Nanobody variants against a polyketide cyclase

The target was a polyketide cyclase from Pseudomonadota, possibly one domain of a larger protein. Its sequence was: MSTDSQLEQNKAIVRDFFQKVFVEHEVDAGLLNFRPDYIQHNPMVPTGLEAVRAAFKQGIQNVSTEIKRIIAEGDLVVVHHHFKFDPASLGAAVIDIFRIENGKIAEHWDVMTPVPEKPNNNNSMF

The site was a largely hydrophobic surface built from helices, strands and loops. The binder, a nanobody (VHH), started as: EVQLVESGGGLVKPGGSLRLSCAASGFTVSKHLMAWFRQAPGKEREFVSAIWVGGITLYVDSVKGRFTISRDNAKNSLYLQMNSLRAEDTAVYYCAATRGFFAYEMFMKYWGQGTLVTVSS

Backbone model:
Amino acid sequence: MSTDSQLEQNKAIVRDFFQKVFVEHEVDAGLLNFRPDYIQHNPMVPTGLEAVRAAFKQGIQNVSTEIKRIIAEGDLVVVHHHFKFDPASLGAAVIDIFRIENGKIAEHWDVMTPVPEKPNNNNSMF
Amino acid sequence: EVQLVESGGGLVKPGGSLRLSCAASGFTVSKHLMAWFRQAPGKEREFVSAIWVGGITLYVDSVKGRFTISRDNAKNSLYLQMNSLRAEDTAVYYCAATRGFFAYEMFMKYWGQGTLVTVSS
Repeated sequence: MSTDSQLEQNKAIVRDFFQKVFVEHEVDAGLLNFRPDYIQHNPMVPTGLEAVRAAFKQGIQNVSTEIKRIIAEGDLVVVHHHFKFDPASLGAAVIDIFRIENGKIAEHWDVMTPVPEKPNNNNSMF
Repeated sequence: EVQLVESGGGLVKPGGSLRLSCAASGFTVSKHLMAWFRQAPGKEREFVSAIWVGGITLYVDSVKGRFTISRDNAKNSLYLQMNSLRAEDTAVYYCAATRGFFAYEMFMKYWGQGTLVTVSS
């Protein structure tokens, strides 16, 4: 019961981040869901929340994402989504993993696979 | 028509320096994430360095402290100052650009043809 409620709250934190940043393009509001000292594990992302803020503000008008699945277990939230880095792109399948601590995103990992133009099967990546 | 044209490659001894240039046309360097990648013979192309619109930079660990990325918005150009060069820096160096915010190769929209850097004794 409390564990299920906590899992839904954790998912809601991550959904609010996605909604604010990728749908509403309100970067500052979305990043309120992050601890200022959150830990980033993607080596292709600058260290620190202020660097991430600057990077999002640079490119947010050109990107979109669609959540396909969101799963929570323990203090982790996993988001499977179709990310497009410009309107003309096929985009990428992305898995983001967030650790939630005291109602804030405290840690982040991801993996990405580009959507191929010529897939080897007829099942979508989503 | 968008073009990125790299120059400044050549042969240099270990410990030496080179400055790569990348002239952009058909788009504005100051409004893009700009990056350098390199490909050594027989290896996959790898990330070297990037500079975001706001001026934040990123370097692969193997070049930190030796390489400096910069841009000149007035000349619409990107640069890579390479100091203390090592044999393992031998590669074709590519300039790349995207309007996105990640420095992944798969997200780069524009690519130059490359310039060869050879570091040998």

All structures and binding effects described here came from computation, and none was measured. Numbering runs sequentially along each chain, not by an antibody scheme, and every swap was in the binder.

At the start, CDR3 residues Phe101, Phe102, Tyr104, Met106 and Phe107 covered a patch that included target Met44, Val45, Phe56, Phe83, Phe85 and Met112. CDR2 lay against target Pro46, Ala51, Ala55 and Gln58.

p.Phe101Lys with p.Tyr104Asp vs. the starting design: predicted binding was much weaker. Phe101 had nestled among target Ala55, Phe56, Gly59, Val63 and Phe83, while Tyr104 had hydrogen-bonded to target Asn42. The mutant could not be placed reliably, plausibly because charges are costly to bury in such nonpolar surroundings.

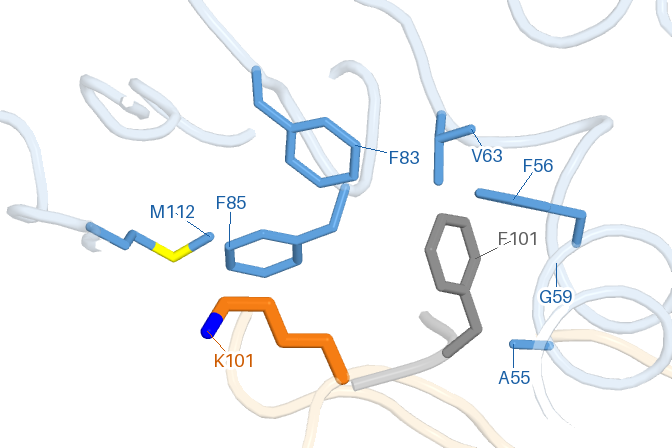
p.Phe101Lys near target Phe56, Val63 and Phe83, with the old side chain gray, the new one orange and target residues blue. Each close-up shows one of several predicted models, with close polar atoms joined by dashes; the text counts only contacts that most of the models share.

The binder with p.Leu33Asp and p.Tyr104Asp was predicted to fall far short of the starting design. Leu33 had only grazed target Gln58, whereas Tyr104 had rested on target Met44 and Met112. No dependable pose emerged, but a short, charged aspartate seemed a poor replacement for a ring against methionines.

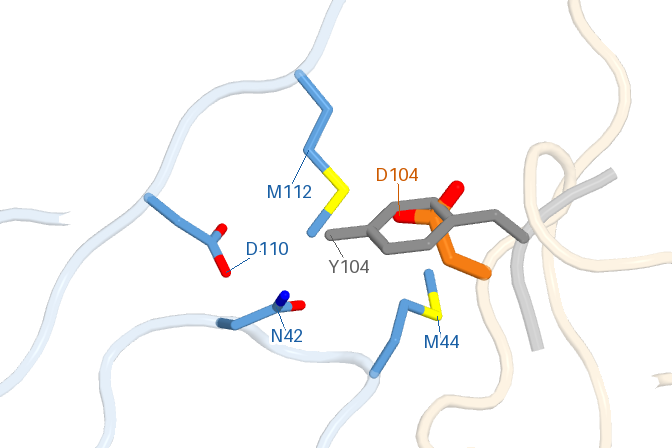
p.Tyr104Asp beside target Asn42, Met44, Asp110 and Met112.

The mutant with p.Phe101Trp and p.Phe107Lys looked like a step backward in predicted binding. Both phenylalanines had touched target Phe83, and Phe107 also met target Phe85 and Met112. The new contacts were uncertain, so either added bulk or added charge could have been responsible.

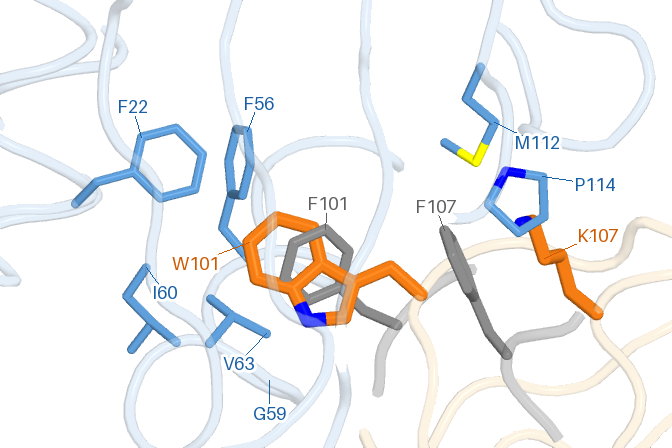
p.Phe101Trp and p.Phe107Lys with target Phe22, Phe56, Met112 and Pro114.

For p.Val53Leu with p.Phe101Arg, the computed outcome was a far looser binder than the start. Val53 had held target Gln58 through packing and a backbone hydrogen bond. The mutant had no settled placement, though arginine in the hydrophobic pocket around binder position 101 seemed the likelier problem.

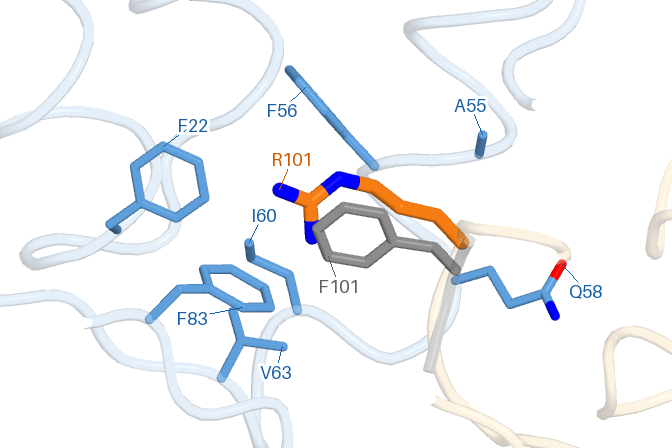
p.Phe101Arg among target Phe22, Phe56, Val63 and Phe83.

p.Val53Thr with p.Gly100Asn vs. the starting design: predicted binding was stronger, and both swaps were kept. Both positions retained their backbone hydrogen bonds to target Gln58, and threonine, shaped like valine but bearing a hydroxyl, added another that may have helped. Binder Phe101 gained target Phe22, while binder Phe102 lost target Phe83.

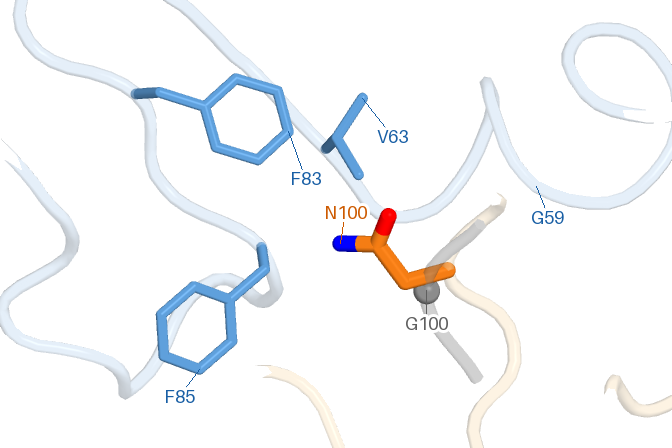
p.Gly100Asn near target Gly59, Val63, Phe83 and Phe85.

The binder with p.Trp52Glu, p.Thr53Ser and p.Phe107Leu was predicted to underperform the best design so far by a wide margin. Trp52 had covered target Pro46 and Ala55, and Phe107 had met target Phe83 and Phe85. Removing both aromatic side chains probably cost packing, although the new arrangement was unresolved.

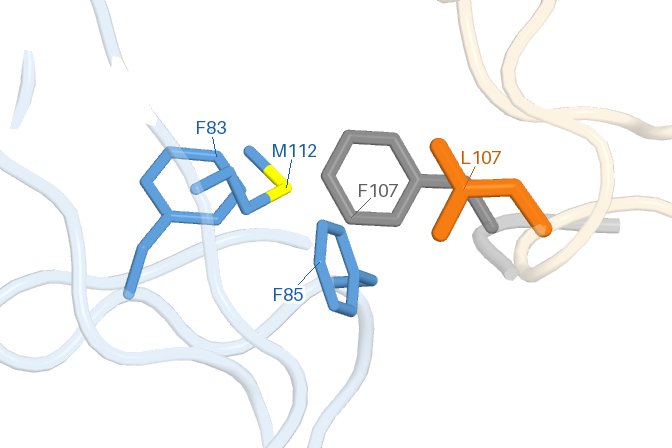
p.Phe107Leu beside target Phe83, Phe85 and Met112.

The mutant with p.Gly54Asp, p.Leu58Val and p.Asn100Gly looked like a large setback in modelled binding. Gly54 had made no lasting contact, Leu58 had leaned on target Met44, and Asn100 had bonded to target Gln58 through its backbone, as glycine once did. Without a trustworthy pose, the contacts did not explain the loss.

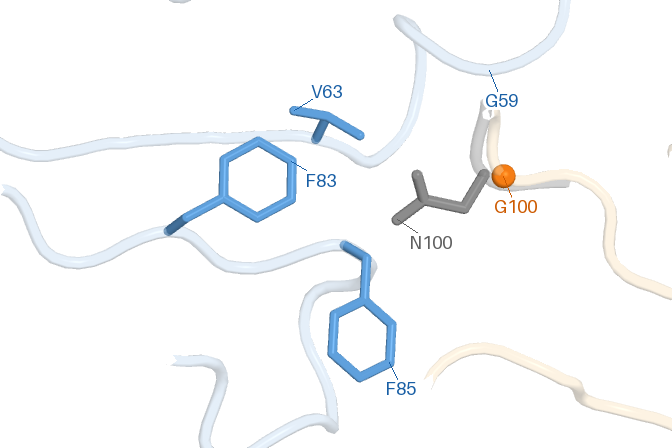
p.Asn100Gly near target Gly59, Val63, Phe83 and Phe85.

For p.Leu33Ile, p.Ile56Arg and p.Phe107Leu, the expected outcome was much looser binding than the best design so far. Ile56 had touched target Pro46 and Ala51, an unpromising spot for a charge, and leucine may have covered target Phe83 and Phe85 less well than a ring. The mutant's position was too uncertain to check either idea.

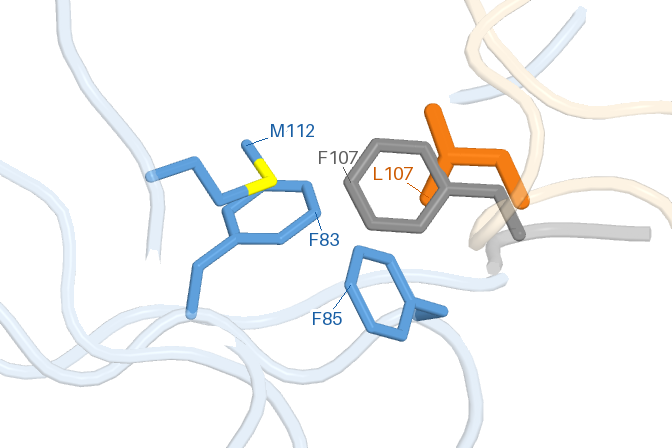
p.Phe107Leu with target Phe83, Phe85 and Met112.

p.Trp52Leu with p.Arg99Gly vs. the best design so far: predicted binding was far weaker. Trp52 had lain across target Pro46 and Ala55, and Arg99 against target Asn62. No clear binding geometry remained. A smaller CDR2 surface or a floppier CDR3 could have contributed.

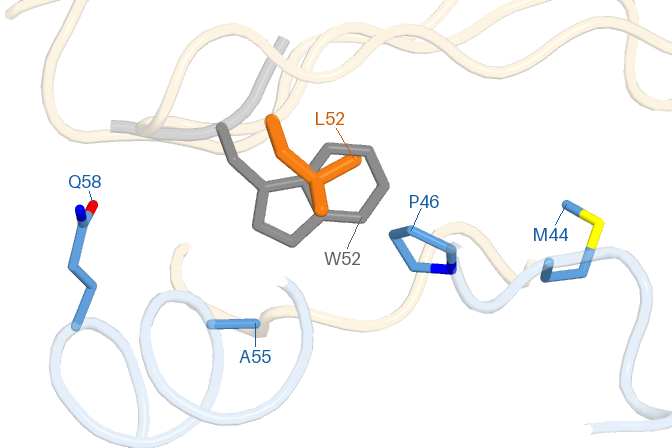
p.Trp52Leu near target Met44, Pro46, Ala55 and Gln58.

The binder with p.Tyr104Asp and p.Phe107Ile was predicted to trail the best design so far badly. Both original rings had pressed on target Met112, and Tyr104 had supplied the bond to target Asn42. The complex could not be modelled with confidence, consistent with this patch preferring aromatic partners.

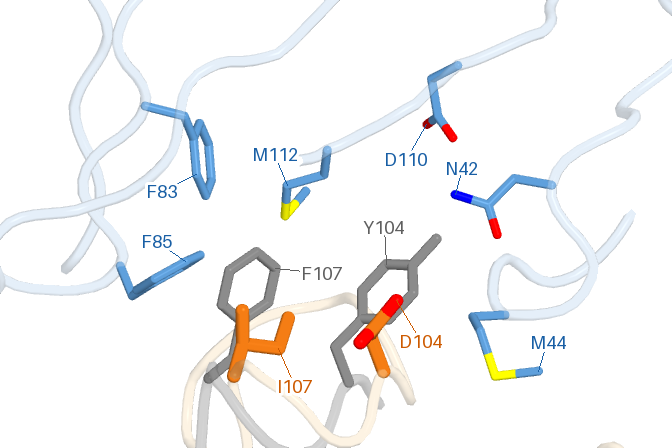
p.Tyr104Asp and p.Phe107Ile with target Asn42, Met44, Phe83 and Met112.

The mutant with p.His32Tyr, p.Asn100Ser and p.Ala103Pro looked like a large improvement in predicted binding and became the best design so far. Pro103 sat against target Met44, which alanine had only brushed, and may also have stiffened the loop. Ser100 kept the backbone bond to target Gln58, which Tyr32, like histidine, hardly reached. Target Pro46 traded contact with binder Ile56 for binder Phe102. No single swap could be credited.

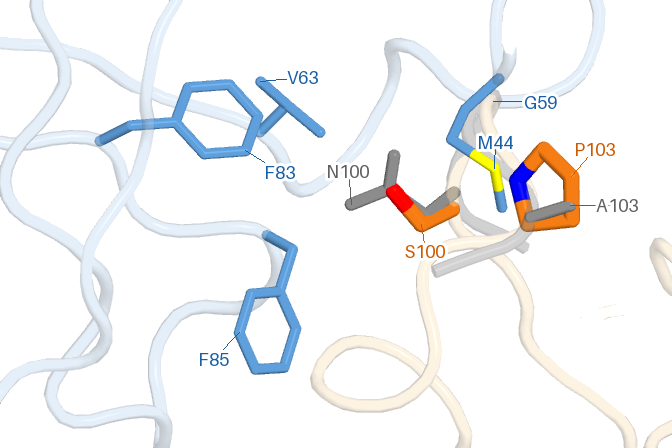
p.Asn100Ser and p.Ala103Pro with target Met44, Gly59, Val63 and Phe85.

For p.Thr53His, p.Leu58Trp and p.Phe101Val, the computed outcome was a far looser binder than the best design so far. Val101 no longer reached target Phe22, Ile60 or Phe83, suggesting an underfilled pocket. Trp58 met target Pro46, Ala51 and Ala55 instead of Met44. Hydrogen bonds to target Gln58 were rearranged, with binder His53 and Gly54 taking part and Ser100 dropping out.

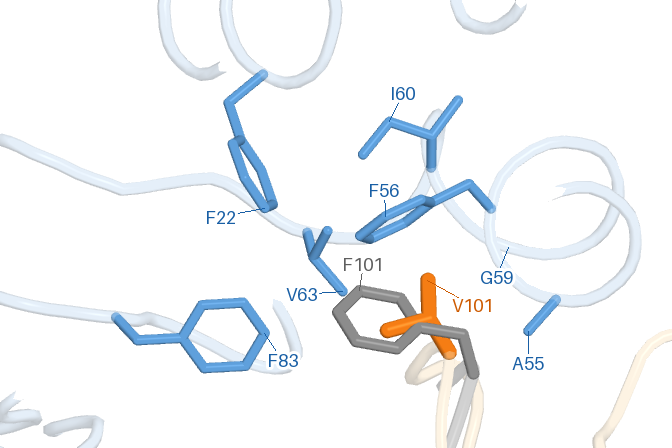
p.Phe101Val among target Phe22, Phe56, Ile60 and Phe83.

p.Ile56Val with p.Phe101Trp vs. the best design so far: modelled binding was much weaker. Val56 added target Pro46, and Trp101 hydrogen-bonded to the backbone of target Phe56 and Gln58. However, binder Phe102 lost target Pro46, and binder Met106 lost target Phe85 and Ala92. The larger ring may have fitted at its neighbours' expense.

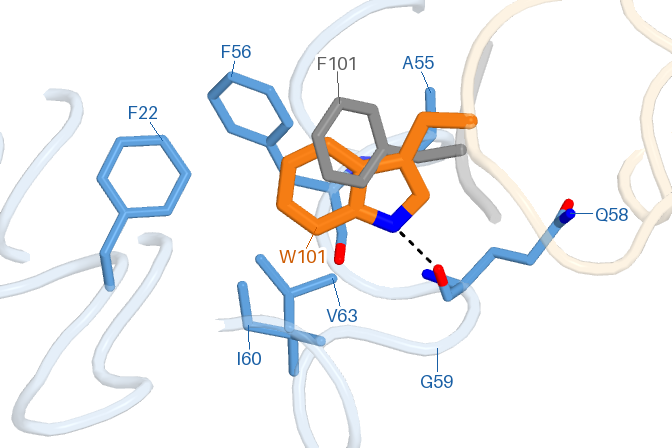
p.Phe101Trp among target Phe22, Phe56, Gln58 and Val63.

The binder with p.Arg99Lys and p.Phe102Leu was predicted to outbind the best design so far, and both swaps were carried forward. Lys99, like arginine, only skimmed the target. Leu102 kept target Val45 but gave up Pro46 and Phe56, and binder Phe101 lost target Phe22 and Ile60. These contacts did not account for the gain.

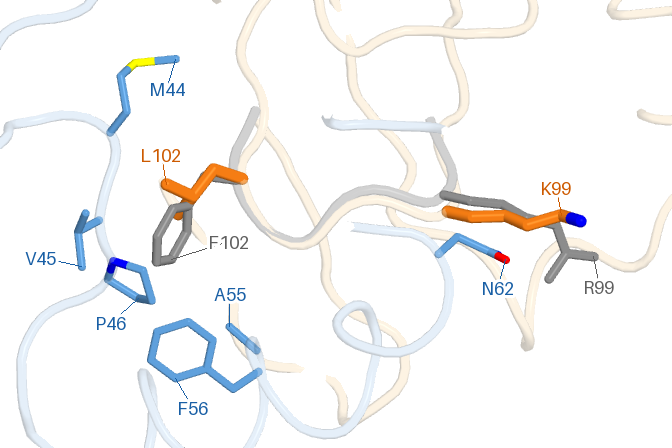
p.Phe102Leu and p.Arg99Lys with target Val45, Pro46, Phe56 and Asn62.

The mutant with p.Trp52Tyr, p.Thr53Val and p.Phe101Gly looked like a long step backward in predicted affinity. Glycine vacated the pocket lined by target Phe56, Val63 and Phe83, and Val53 lacked threonine's side-chain bond to target Gln58. Tyr52 found a hydrogen bond to the backbone of target Met44 but left Pro46 and Gln58. The losses apparently outweighed the new contacts.

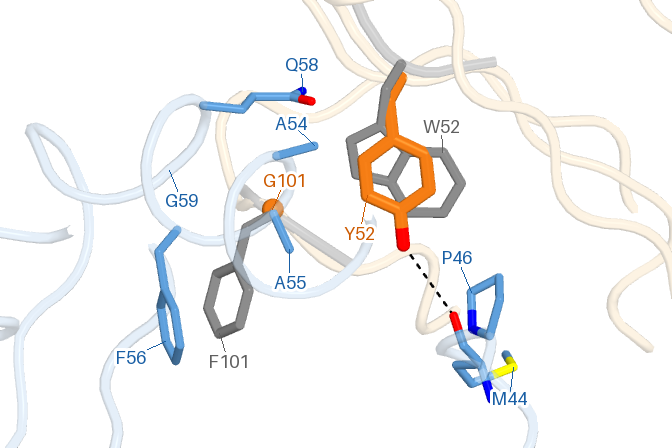
p.Trp52Tyr and p.Phe101Gly with target Met44, Pro46, Ala55 and Phe56.

For p.Thr53His, p.Lys99Ser and p.Tyr104Leu, the expected outcome was a looser binder than the best design so far. Leu104 preserved packing against target Met44 and Met112 but could not bond to Asn42. Target Gln58 lost its bonds to the binder's side chain at 53 and backbone at 100, while binder Ser99 settled against target Asn62. The thinner hydrogen bonding was a plausible cause.

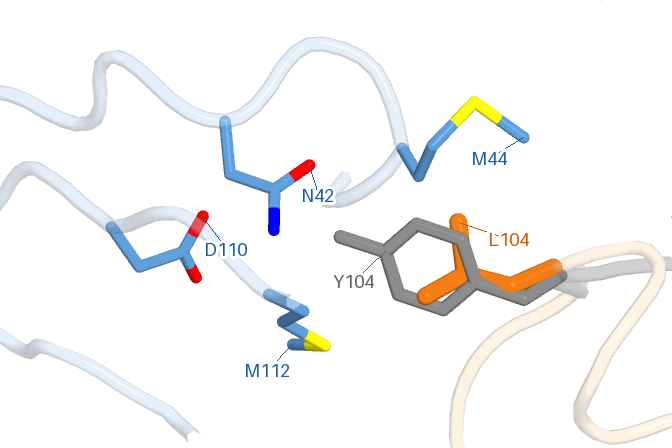
p.Tyr104Leu beside target Asn42, Met44, Asp110 and Met112.

p.Ile56Gln, p.Tyr104Trp and p.Phe107Arg vs. the best design so far: computed binding was far weaker. The old side chains had engaged target Ala51, Asn42 and Phe83, respectively, among others. No reliable pose was found, but tryptophan lacks tyrosine's hydroxyl, and the other swaps brought polar groups to nonpolar contacts, any of which might have hurt.

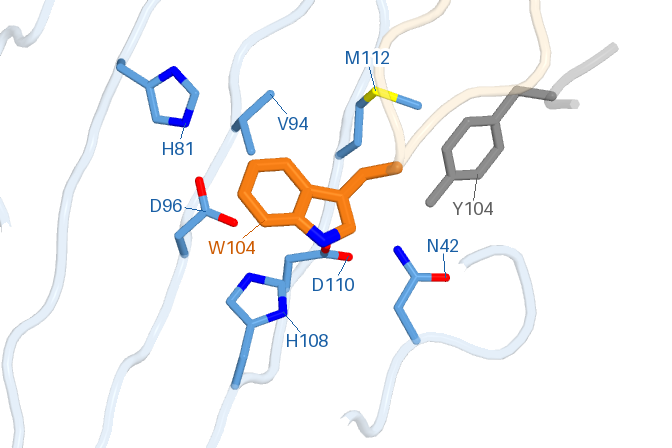
p.Tyr104Trp, laid onto the earlier design's pose, near target Asn42, His108, Asp110 and Met112.

The binder with p.Leu102Trp and p.Phe107Arg was predicted to fall far below the best design so far. Trp102 kept target Val45 and added Val52, but Arg107 held only target Phe85, losing Phe83 and Met112. Lost aromatic packing was a likely cost, though tryptophan's bulk could not be ruled out.

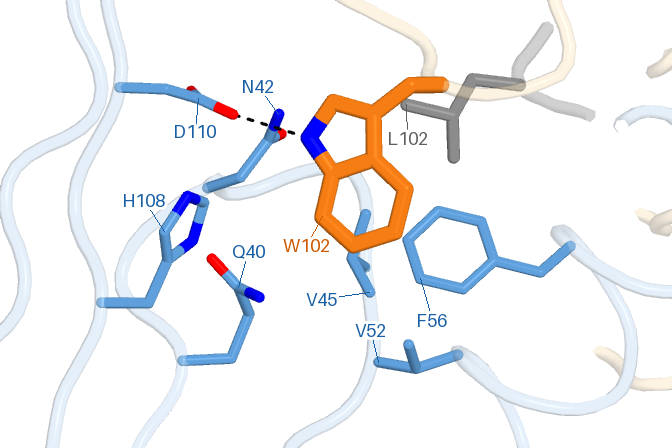
p.Leu102Trp near target Asn42, Val45, Val52 and Phe56.

The best design overall carried p.His32Tyr, p.Val53Thr, p.Arg99Lys, p.Gly100Ser, p.Phe102Leu and p.Ala103Pro. It was predicted to bind far better than the start, with moderate confidence in its modelled interface. Its sequence was: EVQLVESGGGLVKPGGSLRLSCAASGFTVSKYLMAWFRQAPGKEREFVSAIWTGGITLYVDSVKGRFTISRDNAKNSLYLQMNSLRAEDTAVYYCAATKSFLPYEMFMKYWGQGTLVTVSS

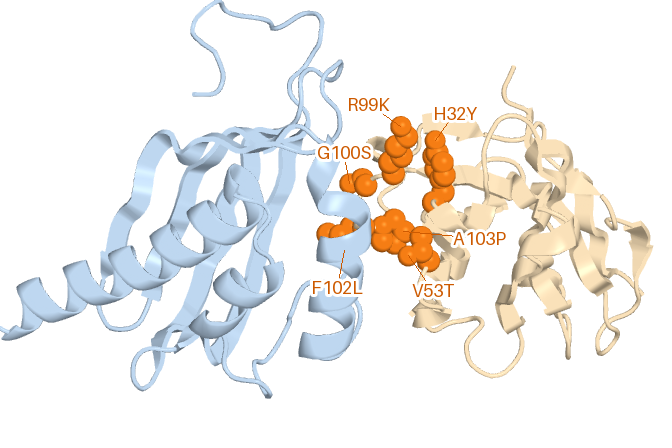
The whole final complex, with the target pale blue, the binder pale orange and side chains that differ from the start as orange spheres.

Because swaps always came in groups, preferences at single positions remained inferences. The predictions favored a hydrophobic CDR3 core: Phe101 against target Ala55, Phe56, Val63 and Phe83; Phe107 against target Phe83, Phe85 and Met112; and Tyr104 on target Met44 and Met112, with a hydroxyl for Asn42. Binder Met106 and framework Phe47 added packing but were never varied.

Around that core, the predictions favored the broad ring of Trp52 over target Pro46 and Ala55, small polar Thr53 and Ser100 at target Gln58, Leu102 on target Val45, and Pro103 on target Met44. They disfavored designs that put charge at binder positions 52, 101, 104 or 107, shrank those aromatic side chains, or enlarged 101 or 104 to tryptophan, even where new contacts appeared.